# Fitting a Nanobody to a Helical Surface

The surface this nanobody covers is mostly helical, a patch of leucine, valine, methionine and alanine side chains bordered by arginines. It belongs to a putative secreted protein from Actinomycetes, possibly a single domain of it. All structures and outcomes described here are computed, not measured.

Target sequence: MAKPVRARRLTEDEGRRLLNYVRRGKQGTIRMRRAMITLASSSGTPAPSIARLVAADPDTVRDVIHDFNARGLAALGPS

Starting nanobody: QVQLVESGGGLVQAGGSLRLSCAASRSISSYSIMGWYRQAPGKQRELVADIFGTRLTVYADSVKGRFTIARDNAKNTAYLQMNSLKPEDTAVYYCNALQLSPDNPELWGQGTQVTVSS

Co-folded model of the target and the binder:
Amino acid sequence: MAKPVRARRLTEDEGRRLLNYVRRGKQGTIRMRRAMITLASSSGTPAPSIARLVAADPDTVRDVIHDFNARGLAALGPS
Amino acid sequence: QVQLVESGGGLVQAGGSLRLSCAASRSISSYSIMGWYRQAPGKQRELVADIFGTRLTVYADSVKGRFTIARDNAKNTAYLQMNSLKPEDTAVYYCNALQLSPDNPELWGQGTQVTVSS
Repeated sequence: MAKPVRARRLTEDEGRRLLNYVRRGKQGTIRMRRAMITLASSSGTPAPSIARLVAADPDTVRDVIHDFNARGLAALGPS
Repeated sequence: QVQLVESGGGLVQAGGSLRLSCAASRSISSYSIMGWYRQAPGKQRELVADIFGTRLTVYADSVKGRFTIARDNAKNTAYLQMNSLKPEDTAVYYCNALQLSPDNPELWGQGTQVTVSS
């Protein structure tokens, strides 16, 4: 059974930037989807539910969350 | 289909307060992000405040410390408390709601006028 994974608590700046990526990003971009995953996880939504929400593989969702926890906003990539 | 209706706008003296409400026609729990935008004549529409869930808030620098966004999912309503109003805050204020989904569908209200006179 896979361990639950969750994004850590966001700083105010991280929250602002993630919301901006979702608001200003083009639909379907990798950065927008990663921002959506990170925001949803930080609010307590479990990875399987996030995968359904964004129509992605659950392993992809968990990888995004792990990468964010390791590298912060750098994990969303340059674009 | 969910519709957003703003209310609470009007004319107010500088230094005064207003509370804007954004009532949704049905549940807004699936709209993870709600926000307020404003547009003054001849200017681009600008973000005033965003709220993700009930706790993560973001404000434009020009309103930080004076405005507070909140949402009440039980009442299907978002609020913008505006204190210490300035003539520069005069604009049409729009409510906005956004789902976290592949389509990222976005809802807009029709707007409510706020006029701040000195």

Residues are numbered sequentially along each chain, not by an antibody scheme. At the start, binder I33, F52 and V58 lie against target L19, while binder L100 covers target M36 and A40. Binder Y37, D50, N96 and E106 surround target R23. Each trial mutates the working design, the best so far, and its mutations are carried forward only if the prediction improves.

## The hydrophobic patch and target R23

In trial 1, F52->Y leaves the predicted interaction undisturbed. In the binder's CDR2 loop, phenylalanine touches target L19, L39 and S43. Tyrosine trades L19 for A40, so its hydroxyl seems to be accommodated without benefit.

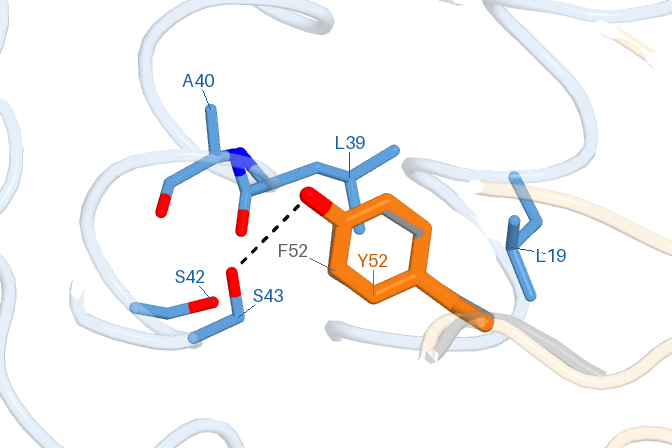
F52->Y is shown with the old side chain gray, the new one orange, and target L19, L39, A40 and S43 blue. Here and below, any dashes link polar atoms that lie close in one sampled model; the text follows the consensus of the predictions, so the two can differ.

Trial 2 pairs I33->G with G35->T, and the prediction is worse binding. In CDR1, I33 rests on target L19 and V22, and G35 grazes target R23. The variant has no reliable placement, and either lost hydrophobic surface or crowding near the arginine could be responsible.

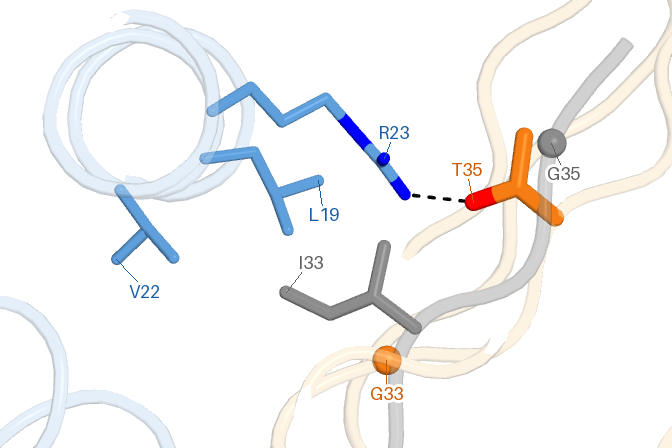
I33->G and G35->T are shown with target L19, V22 and R23.

With D50->E, F52->V, N96->S and P102->D in trial 3, the binder is predicted to grip far worse. Originally, D50 forms a salt bridge and N96 a hydrogen bond with target R23, while F52 and P102 meet hydrophobic surface. No dependable complex emerges, and the blame cannot be divided.

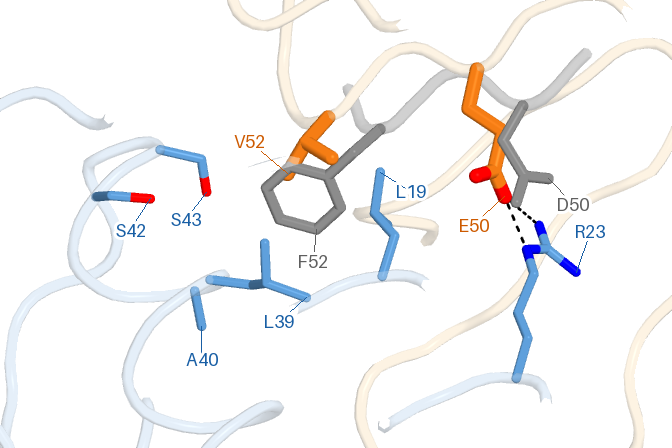
F52->V and D50->E are shown with target L19, R23, L39 and S43.

After L56->A, N96->G, D103->N and N104->T in trial 4, the modelled interface is much less stable. The original residues touch target G15, R23, Q27 (faintly) and V22, respectively. The new contacts are uncertain, although glycine cannot supply asparagine's side-chain hydrogen bond.

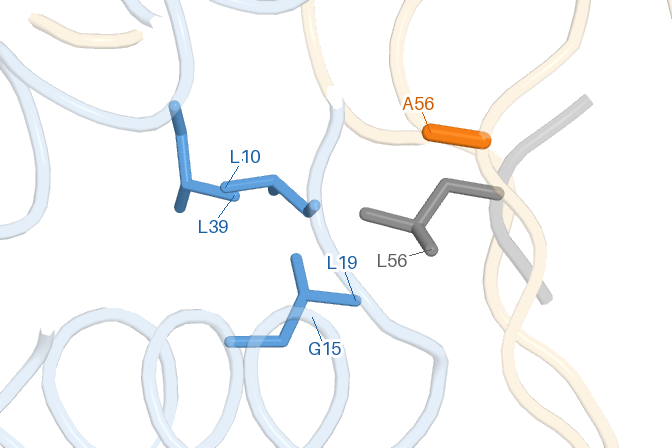
L56->A is shown with target L10, G15, L19 and L39.

Trial 5 examines F52->N, and the result is a loss in predicted binding. The variant cannot be placed with confidence. A polar amide is probably a poor substitute for a ring beside target L19 and L39.

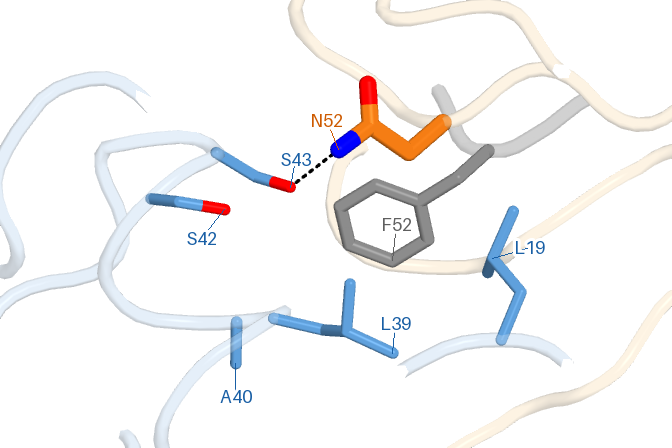
F52->N is shown with target L19, L39 and S43.

In trial 6, the computed interaction is undisturbed by L98->S. This CDR3 leucine only brushes target V22 and R23, and serine still brushes R23, suggesting a peripheral position. Binder E106 loses its salt bridge to that arginine at no evident cost.

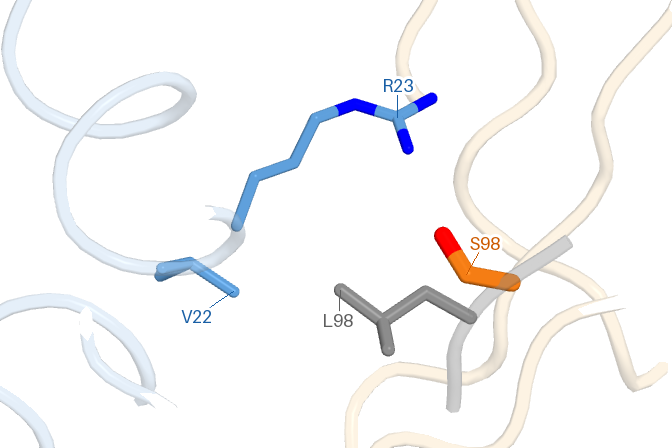
L98->S is shown with target V22 and R23.

The short version for D50->N, trial 7, is much worse predicted binding. Asparagine keeps the shape of aspartate but lacks the charge that pairs with target R23. No reliable complex results, which suggests that the working design depends on that charge.

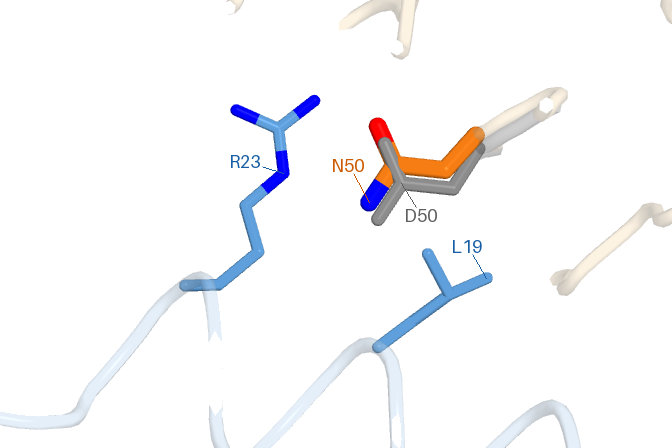
D50->N, laid onto the earlier design's pose, is shown with target L19 and R23.

With I33->F in trial 8, the binder is expected to grip worse. The ring keeps target V22 and reaches R23 and L39, but leaves L19, and binder P102 comes off target V54. The extra bulk may alter how the binder sits.

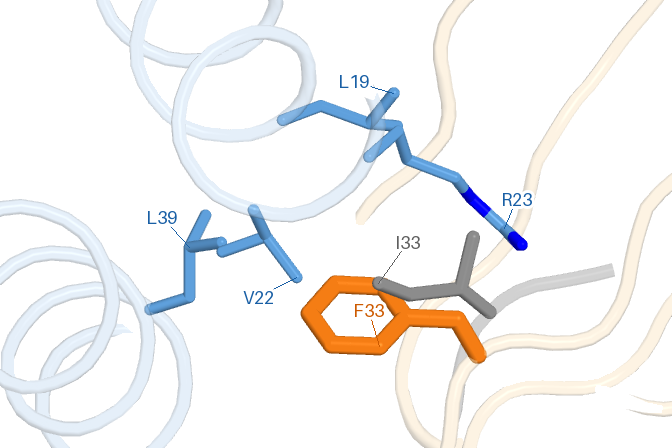
I33->F is shown with target L19, V22, R23 and L39.

## The CDR3 tip and the centre of the interface

After P102->T in trial 9, the modelled interface is about as stable as before. Threonine lies against target V54 as proline does, so the proline ring appears dispensable.

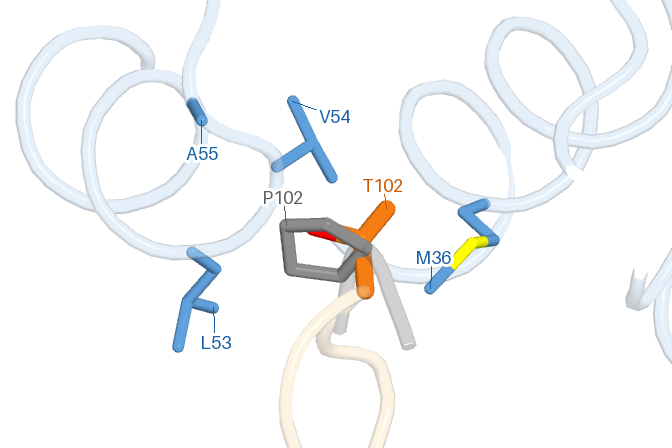
P102->T is shown with target M36, L53 and V54.

Trial 10 combines I33->V, F52->A, T54->D and P102->A, and predicted binding is on a par with the working design. The smaller V33 keeps only target L19, A52 keeps only target L39, and D54 skims target S43. Meanwhile A102 gains a backbone hydrogen bond with target L53, so gains may offset losses.

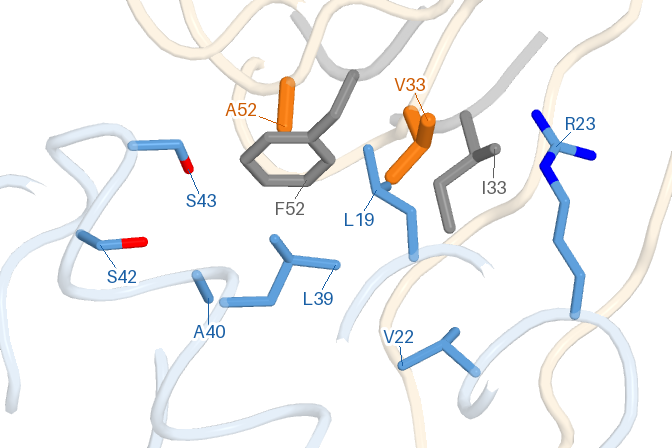
F52->A and I33->V are shown with target L19, V22, L39 and S43.

Due to G35->E in trial 11, the predicted interaction is severely undermined. An acid near target R23 might seem attractive, but the variant finds no convincing fit. Glycine has no side chain, and there is probably little room here for one.

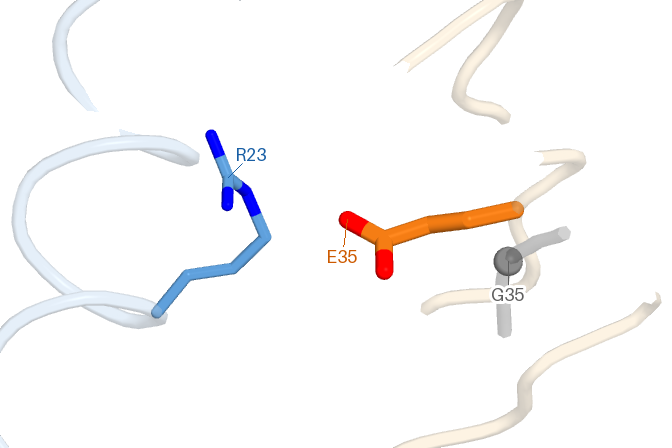
G35->E is shown with target R23.

For I33->W, trial 12, the prediction is far worse binding. The contacts with target L19 and V22 give way to an uncertain arrangement. Tryptophan costs more than the smaller phenylalanine, which points to a size limit.

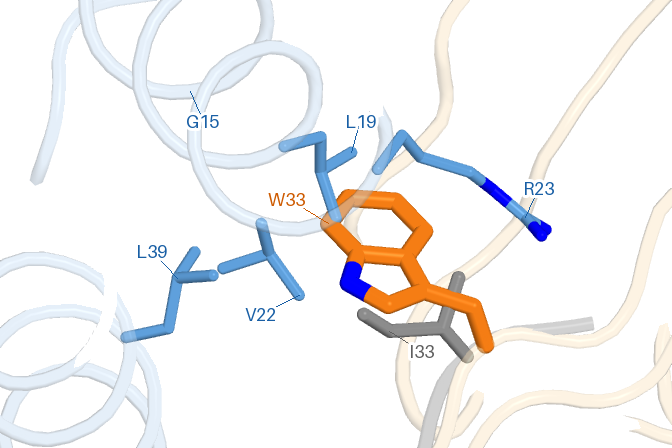
I33->W, laid onto the earlier design's pose, is shown with target L19, V22, R23 and L39.

With D50->S and N96->D in trial 13, the modelled grip is worse. The positions exchange roles at target R23: S50 makes a hydrogen bond and D96 a salt bridge. The binder also shifts, suggesting that the location of the charge matters as well as its presence.

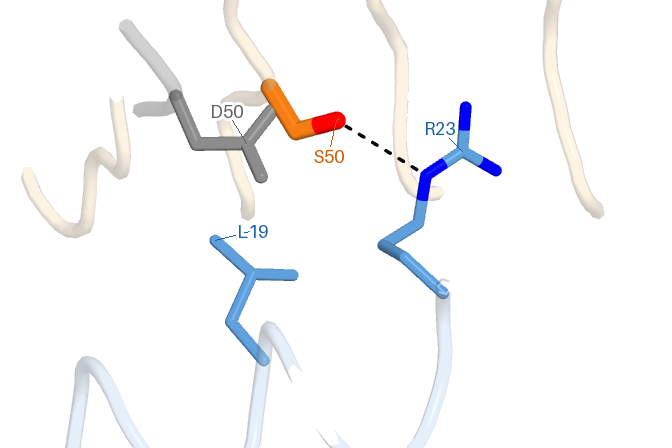
D50->S is shown with target L19 and R23.

## The CDR2 edge and the CDR3 flank

After S32->N and R55->Y in trial 14, the interface is predicted to be more stable. Neither original residue has a steady target contact, nor does N32, but Y55 settles against target R9. Replacing a positive charge with an aromatic ring plausibly suits that arginine, though neither mutation is tested alone. Binder Y31 also gains contact with target T45 and L53. Both mutations enter the working design.

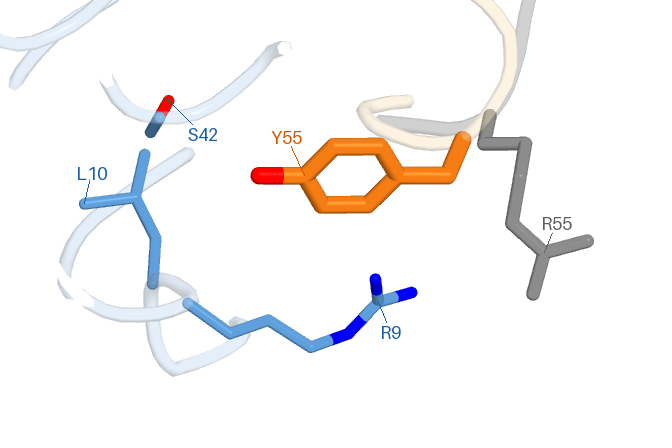
R55->Y is shown with target R9, L10 and S42.

Trial 15 examines F52->L, and the result is a gain in predicted binding. Leucine retains target L39 and S43 but releases A40. Binder L100 now reaches target L39 and A40, and binder Y55 hydrogen-bonds to target S42. A smaller hydrophobic side chain may let these residues settle closer, and L52 is kept.

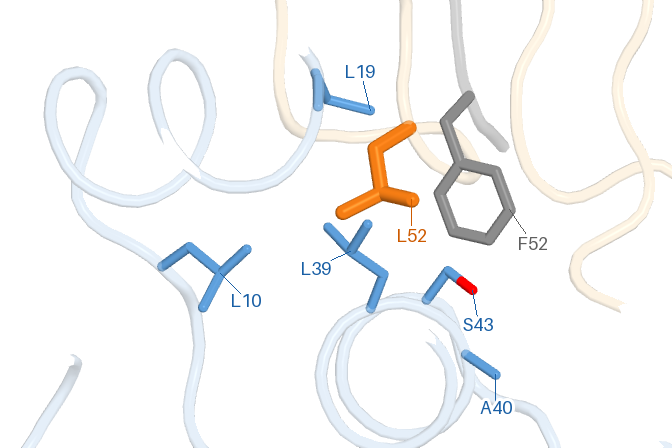
F52->L is shown with target L19, L39, A40 and S43.

Due to V58->H in trial 16, the computed interaction is undermined. Valine nestles against target R16 and L19, whereas histidine finds no steady partner. The salt bridge from binder K64 to target E12 also disappears, probably adding to the cost.

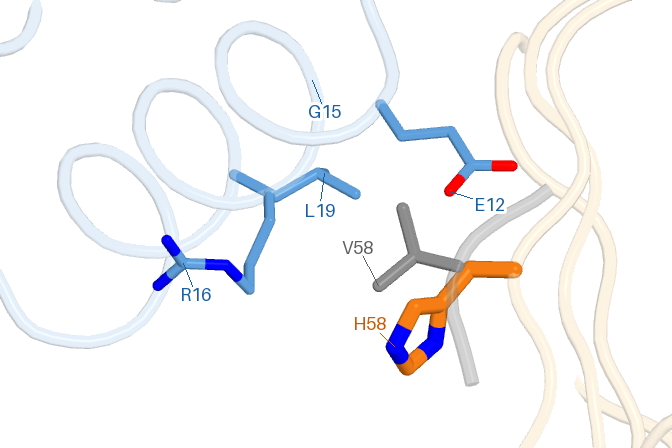
V58->H is shown with target E12, G15, R16 and L19.

The short version for D50->N with L100->Y, trial 17, is far worse predicted binding. The charge facing target R23 is removed, and a larger ring replaces the leucine on target M36, L39 and A40. The new arrangement is uncertain. Since D50->N alone is very costly in trial 7, little can be concluded about tyrosine.

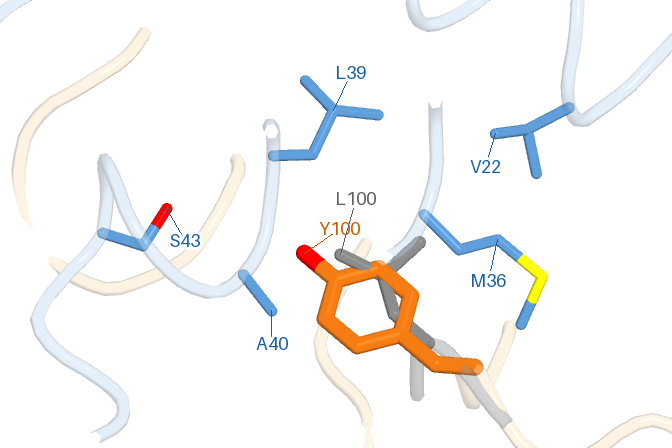
L100->Y is shown with target M36, L39 and A40.

With V58->H, P102->A, N104->L and P105->G in trial 18, the binder is predicted to grip better. H58 now hydrogen-bonds to target E12 and leans on R16. A102 keeps target V54 and adds a backbone hydrogen bond with L53, plausibly through the amide hydrogen that proline lacks. L104 covers target V22, where N104 no longer has a steady contact, and binder position 105 stays free.

The gain comes even though binder Y37 and D50 lose their bonds to target R23. A reshaped CDR3 may allow histidine a fit that it cannot find alone, but no single mutation can take the credit. All four are carried forward.

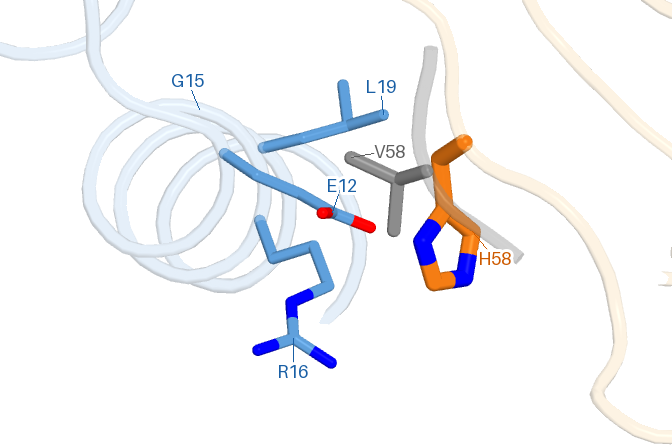
V58->H is shown with target E12, G15, R16 and L19.

After S101->M in trial 19, the modelled interface is much less stable. Serine touches target L53, and methionine extends to A40 and I50 as well. However, binder N32 loses target A40, binder H58 loses target R16, and binder N96 loses its hydrogen bond to target R23. The longer side chain may act as a wedge.

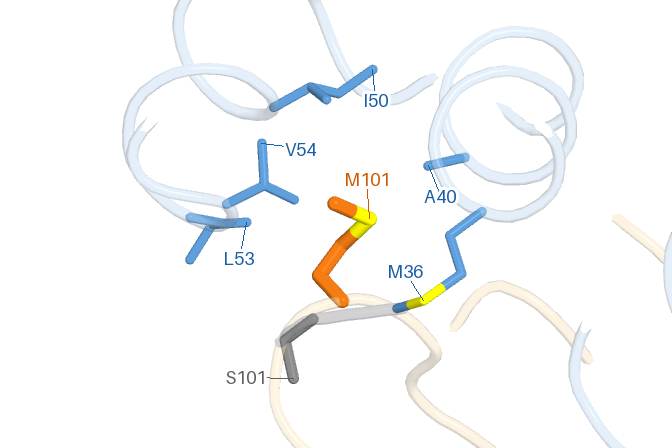
S101->M is shown with target A40, I50 and L53.

## The whole interface

The best design is that of trial 18, carrying S32->N, F52->L, R55->Y, V58->H, P102->A, N104->L and P105->G. It is predicted to bind far better than the starting nanobody, with moderate confidence in the modelled interface.

Final nanobody: QVQLVESGGGLVQAGGSLRLSCAASRSISSYNIMGWYRQAPGKQRELVADILGTYLTHYADSVKGRFTIARDNAKNTAYLQMNSLKPEDTAVYYCNALQLSADLGELWGQGTQVTVSS

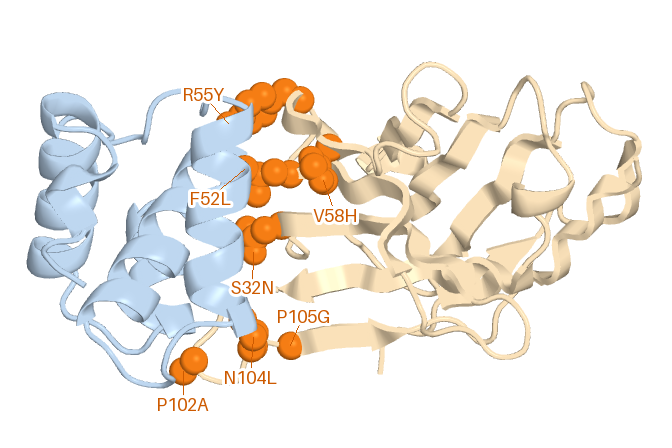
The final complex is shown with the target pale blue, the binder pale orange, and side chains that differ from the start as orange spheres.

The predictions favor medium-sized aliphatic side chains over the hydrophobic patch: binder L52 and L100 around target L39, and binder L104 on target V22. At the edge, they favor rings that also form hydrogen bonds, with binder Y55 beside target R9, L10 and S42, and binder H58 beside target E12 and R16, the latter only alongside the CDR3 mutations. Binder N32 adds hydrogen bonds to target S43 and T45, while the small S101 and A102 bring CDR3 close to target L53.

Target R23 appears to want polar and acidic partners, supplied in the final design by binder N96 and E106. Binder D50 is also worth retaining, since every variant replacing it fares worse, although its salt bridge is absent at the end. The predictions disfavor aromatic bulk at binder position 33, glutamate at 35, asparagine at 52 and methionine at 101. On this surface, they favor a side chain that lets the other contacts form over one that simply reaches more of the target.